Fitting a nanobody to a helical face of an integrase domain

A helical surface that mixes nonpolar side chains with charged and polar ones poses a double problem. A binder must cover the greasy parts closely without burying polar groups that then lack partners. The target here, an integrase SAM-like N-terminal domain-containing protein from Acidobacteriota, offers such a surface.

Target sequence: MPGQKLVEYLMPFLLHLAASGLTKKTIQKRVDNVWVLRAEIIRKFQETPRLRKKSVTEIINALLENDGPLLYHSDSEEQQRSFESTCRKLRRHLTDSSARPESTH

Starting nanobody: QVQLQESGGGLVQAGGSLRLSCTASGRDISLYVIGWFRQAPGKDREFVAAILWRSGFRDNAGSVKGRFTISRDNAKNTVYLQMNSLKPEDTAVYYCAALRIDPRRGRLYDLYWGQGTQVTVSS

Modelled complex:
């Protein structure tokens, strides 16, 4: 799955976050967590190329069922909890919306 | 450095239709996600729909699912919101918004807003 298609799928959520009325610092922290998630998805594709046969939606939903993947080894519980909170918000956004990828064959 | 101008608002009877336009000007408009938000009196601003300029990928809020459709016209640098089966609760000021973000660096760029256009649905 190319990184461009993954970005396209995440961008409406990023607009939603940016328009939320929260502080710029808080918005940036949540945006940073979205980019961490994107990096983890890309790494998973590099490790398991057969996943490229699955849709972006299937892969994102599977990862979000458990509040996102465990991050790299870290001593910071705060970072992991912040990341999981963002993953839950993304899952809720995707469940509440009618996102439609423009497919190319 | 993006400017947004909404148009197409007005008064319409319940059950009617209206099409809003958001014309964008500025550099590299293809790098943006453009969307619509609305704010009714006494309520918080609510996400309505968004479209990625380059790909046409779109997303609609569940509250308007099946009634509102977002689209774009690349030649006119314009995003449209087609609103069908309008209800009095759709009455609000509708705002166009545009966001550029660098996905490789995770940097949040400025969010740009239009001035808003009033939509009033009477029964």

Numbering runs sequentially along each chain and follows no antibody scheme. All structures and outcomes below are computed predictions, and none has been measured. Each candidate is made from the reference, the best design so far, and compared with it. Mutations always belong to the nanobody.

The first candidate is Ser55Asp + Gly56Ala + Leu99Tyr + Gly106Ala. Leu99, in CDR3, rests against the target's Leu14, Leu15 and Ala18, while the other three residues only skim the surface. The candidate underperforms badly in silico and yields no reliable model of the complex. Tyrosine may be too large for the site, but no single mutation can be blamed.

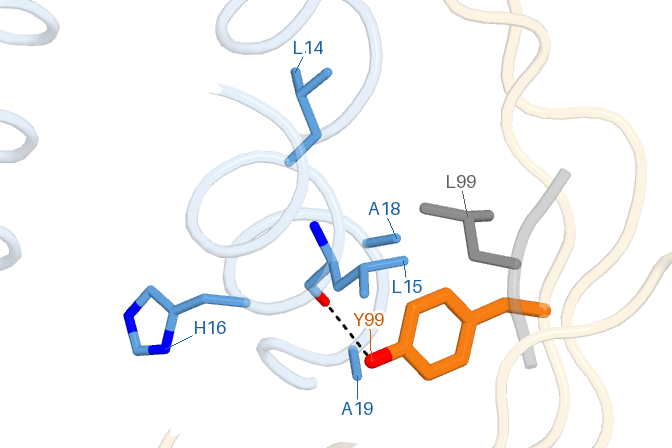
Leu99Tyr near target Leu14, Leu15 and Ala18, with the old side chain in gray, the new one in orange and target residues in blue. Each close-up shows one of several predicted models, with close polar atoms joined by dashes; the text follows the consensus of the predictions, so the two can differ.

Leu52Val shortens a CDR2 side chain that meets target Glu8, Met11 and Pro12. The modelled interface improves, and this becomes the reference. Valine keeps the same partners, while the nanobody's Ala50 gains target Pro12 and its Leu108 gains target Val31. The backbone hydrogen bonds to target Ser98 and Arg100 are lost. The smaller side chain probably lets the nanobody settle more closely against the helices.

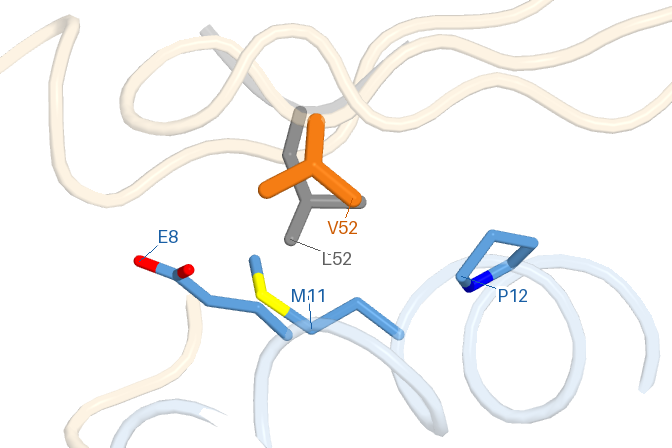
Leu52Val beside target Glu8, Met11 and Pro12.

Next comes Ile34Val + Arg58Thr + Tyr109Leu + Leu111Phe. Leu111, in CDR3, covers target Ala18 and Ala19, Ile34 grazes target Leu15, and the other two have no lasting contact. This candidate is predicted to bind better, so all four mutations enter the reference. Phe111 extends to target Leu15. Elsewhere, Phe47 gains target His16, Leu108 gains target Lys24, and the Pro103 backbone hydrogen-bonds to target Trp35, although Ile101 loses target Met11. A broad ring plausibly suits the shallow alanine surface, but its share of the gain is not isolated.

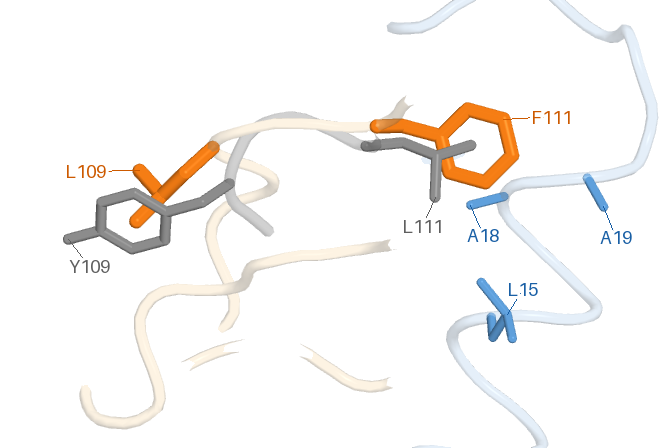
Leu111Phe and Tyr109Leu, shown with target Leu15, Ala18 and Ala19.

Gly106Asp adds an acidic side chain where the CDR3 backbone hydrogen-bonds to target Gln28. The predicted effect is negative. Aspartate only brushes target Gln28 and Asp32, and the backbone bonds from positions 106 and 103 both disappear. The loop may need glycine's flexibility, and target Asp32 may repel the new charge.

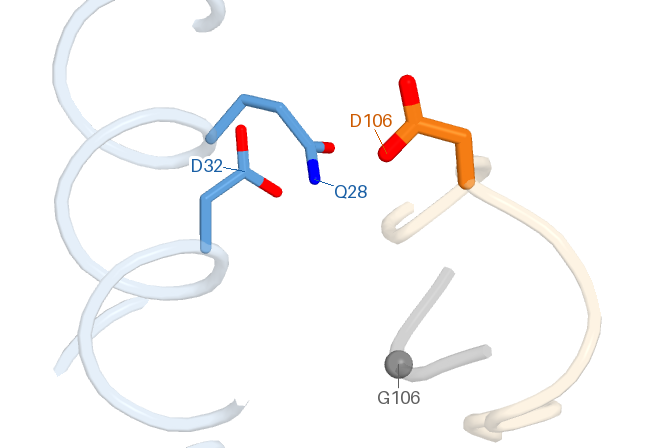
Gly106Asp near target Gln28 and Asp32, with the old binder superimposed on the new pose.

Val52Leu restores the original residue where valine now touches target Met11 and Pro12. The modelled interface deteriorates. Leucine reaches target Glu8, but the more distant contacts with target His16 and Lys24 are lost. Valine is thus favored in both backgrounds, which suggests that bulk here affects how the whole nanobody sits.

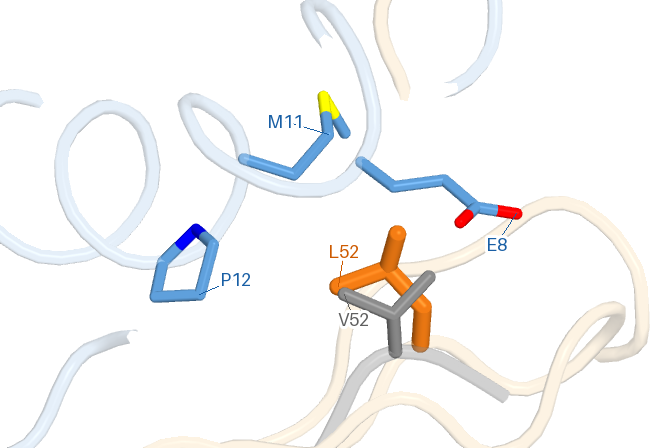
Val52Leu beside target Glu8, Met11 and Pro12.

Arg107His replaces a CDR3 residue in glancing contact with target Gln28. It is predicted to bind worse. Histidine touches Gln28 just as lightly, and the nanobody's Phe47 loses target His16. The local contacts do not explain the decline.

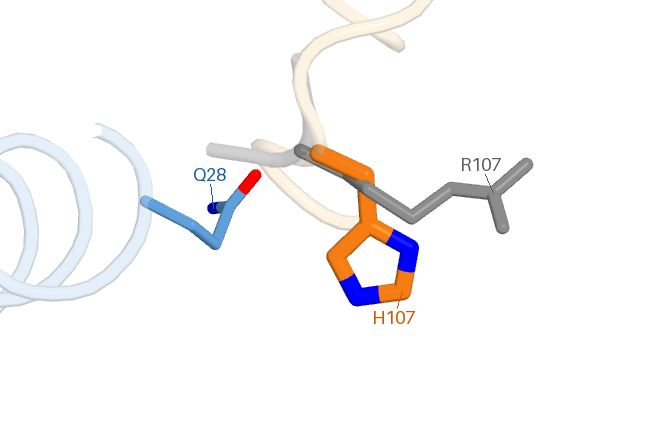
Arg107His near target Gln28.

Leu99Asp puts a carboxylate in place of the leucine lying against target Leu14, Leu15 and Ala18. The predicted effect is strongly negative. Aspartate makes only faint contact with Leu15 and Ala18, and the backbone bonds from the nanobody's Pro103 and Leu108 vanish. A charge is costly to remove from water, and this nonpolar patch probably offers nothing in return.

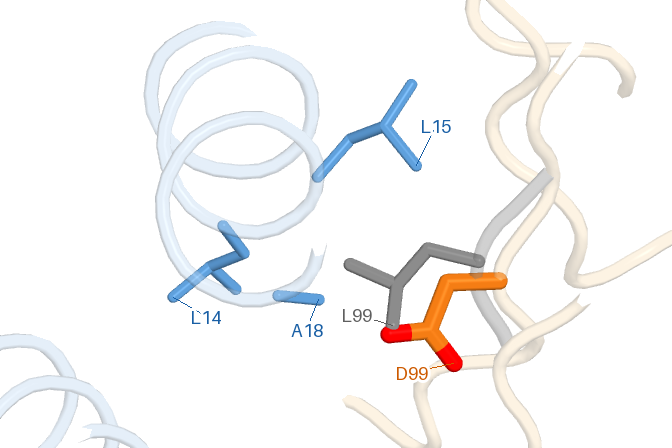
Leu99Asp against target Leu14, Leu15 and Ala18.

Phe111Tyr adds a hydroxyl to the ring covering target Leu15, Ala18 and Ala19. The candidate underperforms in silico. Tyrosine hydrogen-bonds to the backbone of Ala18 but gives up Ala19, and the nanobody's Leu99 loses Ala18. The new bond apparently does not repay the disturbed nonpolar contact.

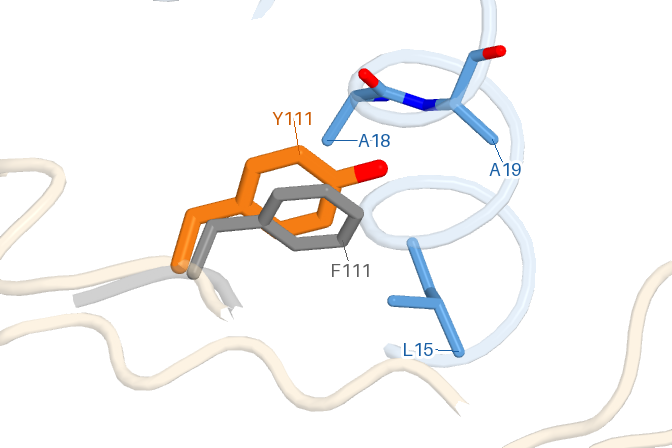
Phe111Tyr with target Leu15, Ala18 and Ala19.

Leu108Phe enlarges a CDR3 side chain nestled among target Lys24, Ile27, Gln28 and Val31. Predicted binding is worse. The backbone bond to Gln28 survives, but the ring lies only against Lys24 and Ile27. A flat ring seems to follow this surface less well than a branched chain.

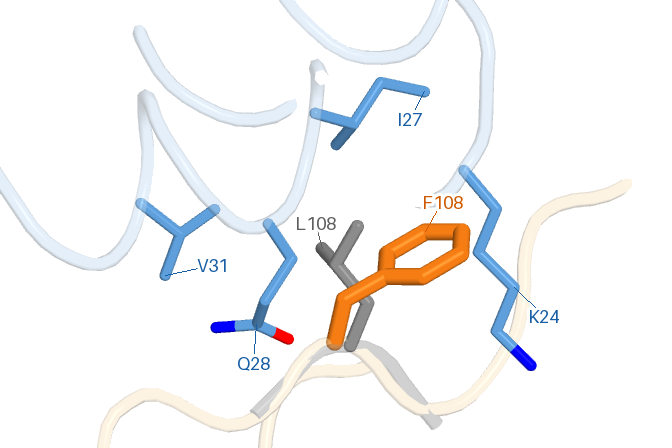
Leu108Phe among target Lys24, Ile27, Gln28 and Val31.

Tyr32Phe removes a hydroxyl from a CDR1 residue that hardly reaches target Met11. The predicted effect is neutral, and the reference stands. Phenylalanine is equally peripheral, so the hydroxyl appears to matter little.

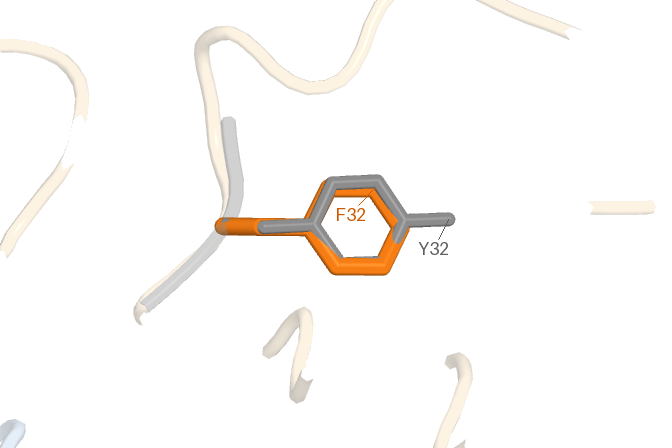
Tyr32Phe, with no target residue close enough to be drawn.

Arg105Ser removes a long, charged CDR3 side chain that skims target Trp35. The candidate performs about as well in silico and is not retained. Serine also skims Trp35, the backbone of the nanobody's Arg104 gains a bond to it, and Phe47 loses target His16. Arginine seems dispensable at 105.

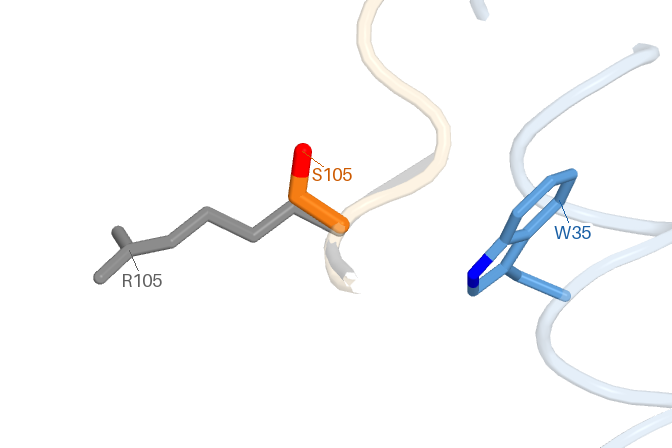
Arg105Ser near target Trp35.

Ser55Ala + Phe57His + Leu99Ile + Arg104His alters both CDR2 and CDR3. Phe57 lies against target Tyr9 and Pro12, and Leu99 against target Leu14, Leu15 and Ala18, while Ser55 and Arg104 are marginal. The modelled interface deteriorates sharply. Ala55 gains target Glu8, but His57 leaves Pro12 and only grazes Glu8 and Tyr9, and Ile99 loses Leu14. Weakening two nonpolar anchors is a likely cause, though this candidate cannot separate them.

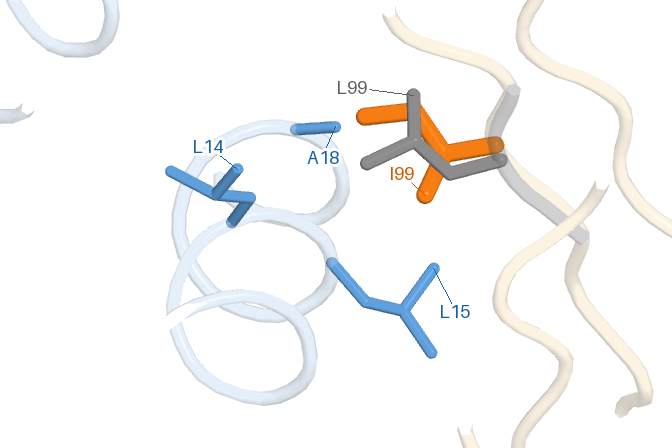
Leu99Ile against target Leu14, Leu15 and Ala18.

Gly35Tyr introduces a large ring at a CDR1 position just within reach of target Leu15. It is predicted to bind far worse, and no dependable pose emerges. The glycine probably leaves room for Leu15 that a tyrosine would occupy.

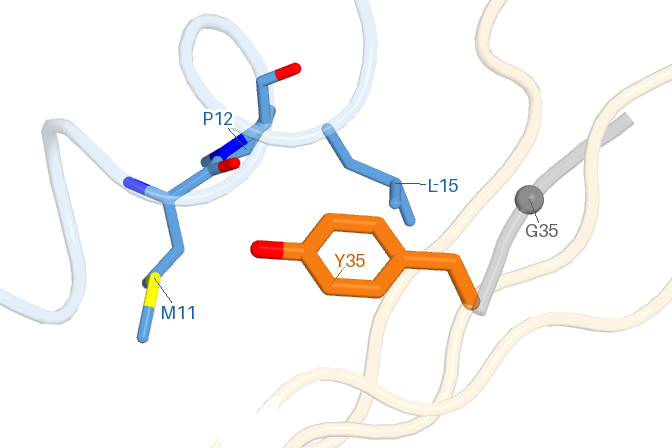
Gly35Tyr near target Met11, Pro12 and Leu15.

In Ser55Arg + Leu99Ile + Ile101Leu + Phe111Tyr, the serine lies at the edge, near target Glu8. Leu99 and Phe111 share target Leu15 and Ala18, and Ile101 spans target Leu14 and Trp35. The predicted effect is severely negative, with no credible docking. Tyr111 is already unfavorable alone, and several changes of shape may compound one another.

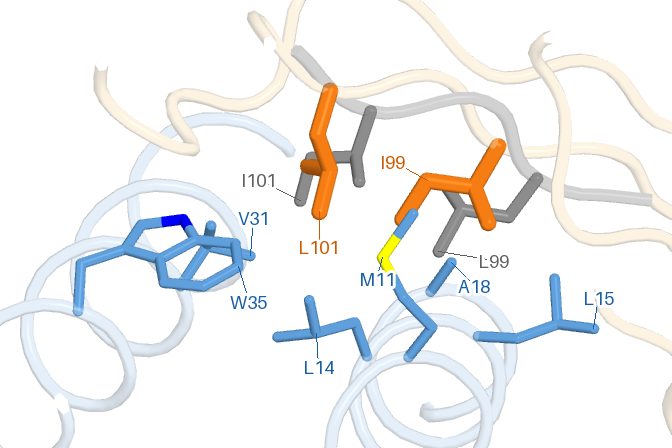
Ile101Leu and Leu99Ile with target residues including Leu14, Leu15, Ala18 and Trp35.

Leu99Ile alone moves the branch point of the side chain touching target Leu14, Leu15 and Ala18. It underperforms in silico. Isoleucine keeps Leu15 and Ala18 but misses Leu14, and the nanobody's Phe37 and Phe47 both lose target His16. Because the two residues are isomers, the site appears to select for shape as well as hydrophobicity.

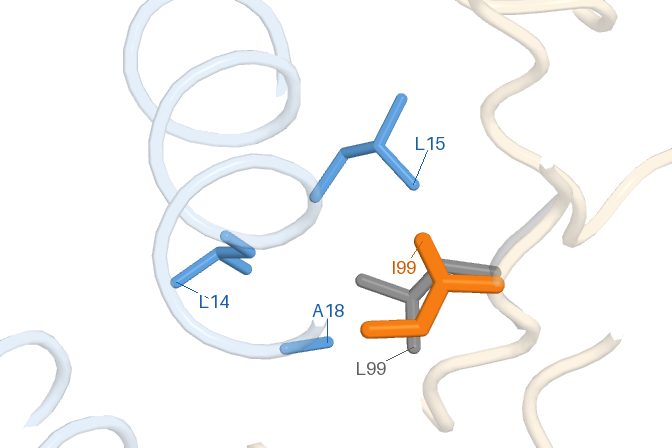
Leu99Ile beside target Leu14, Leu15 and Ala18.

Ala97Ile + Leu99Pro + Ile101Leu + Pro103Leu reworks CDR3. Ala97 grazes target Leu15, Leu99 and Ile101 cover the patch around target Leu14, and the Pro103 backbone bonds to target Trp35. Binding is predicted to be much worse. The pose shifts: Pro99 keeps only Leu15, Leu101 moves to target Met11, and Leu103 makes no stable contact. A new salt bridge from the nanobody's Arg54 to target Glu8 does not compensate. Removing one proline and adding another may reshape the loop, although the causes are entangled.

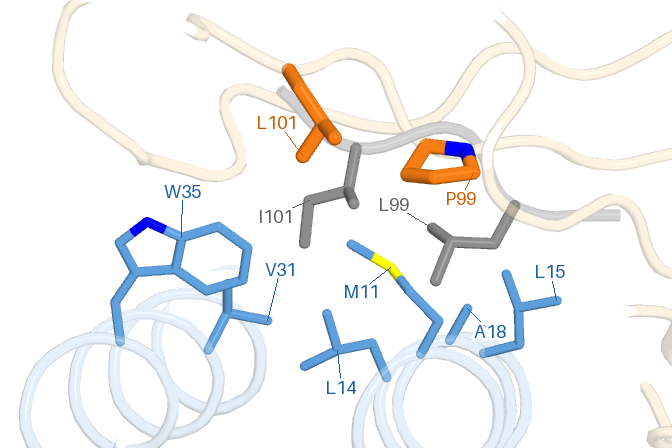
Ile101Leu and Leu99Pro with target residues including Met11, Leu14, Leu15 and Trp35.

Arg105Lys keeps the positive charge on the fringe of target Trp35. The modelled interface is about as good as before, so the reference stays. Lysine makes the same light contact, consistent with a tolerant position.

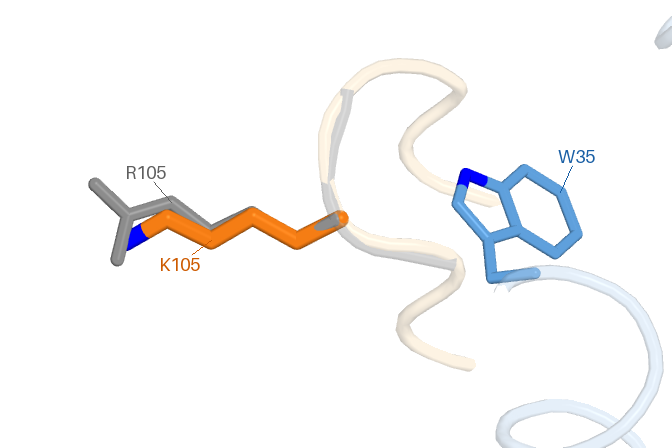
Arg105Lys near target Trp35.

Val33Thr swaps a methyl for a hydroxyl in a CDR1 residue touching target Met11 and Leu15. Predicted binding is essentially unchanged, and the mutation is not kept. Threonine holds both contacts, probably because its shape resembles valine's, although the nanobody's Leu99 loses target Ala18.

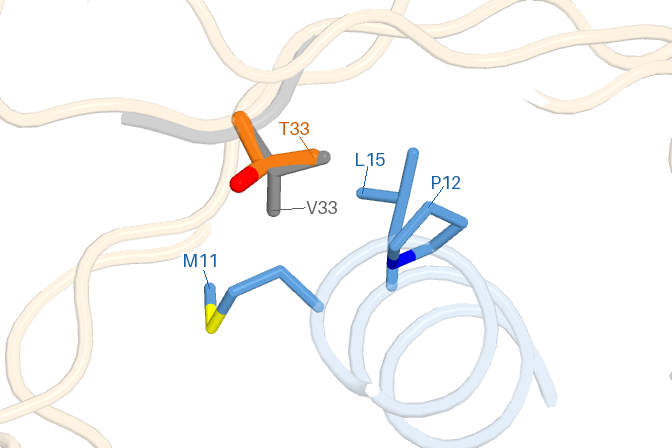
Val33Thr with target Met11, Pro12 and Leu15.

The best design overall carries Ile34Val + Leu52Val + Arg58Thr + Tyr109Leu + Leu111Phe. It far outperforms the starting nanobody in silico, though confidence in its modelled interface is only moderate.

Final nanobody: QVQLQESGGGLVQAGGSLRLSCTASGRDISLYVVGWFRQAPGKDREFVAAIVWRSGFTDNAGSVKGRFTISRDNAKNTVYLQMNSLKPEDTAVYYCAALRIDPRRGRLLDFYWGQGTQVTVSS

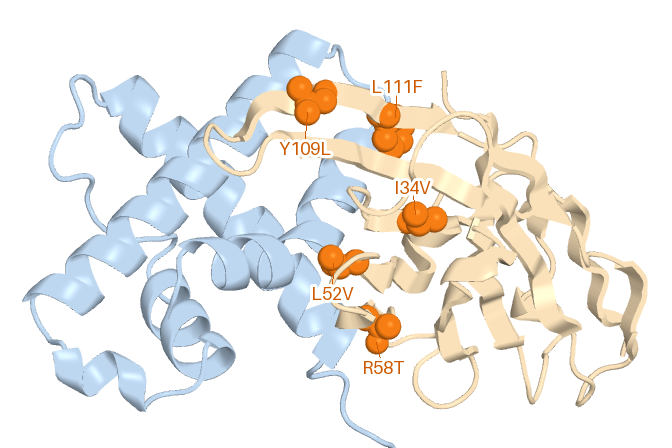
The whole final complex, with the target in pale blue, the nanobody in pale orange and side chains that differ from the start as orange spheres.

The predictions favor closely fitted nonpolar cover of the target's stretch from Met11 to Ala19. On the nanobody, that means leucine at 99, phenylalanine rather than tyrosine at 111, compact valine at 52, and valine or threonine at 33. Phe37, Phe47, Phe57, Ile101 and Trp113 extend this cover in the model, though none is tested alone. Leucine at 108 suits the target helix bearing Ile27 and Val31. Modelled hydrogen bonds line the edges, from the CDR3 backbone to target Gln28 and Trp35, and from the nanobody's Asp59 to target His93 and Ser97.

The predictions also favor keeping Gly35, Gly106 and Arg107, while positions 32 and 105 tolerate the changes tried. They weigh against charge or altered branching at 99, large rings at 35 and 108, an acid at 106, and a hydrogen bond gained at the expense of nonpolar fit.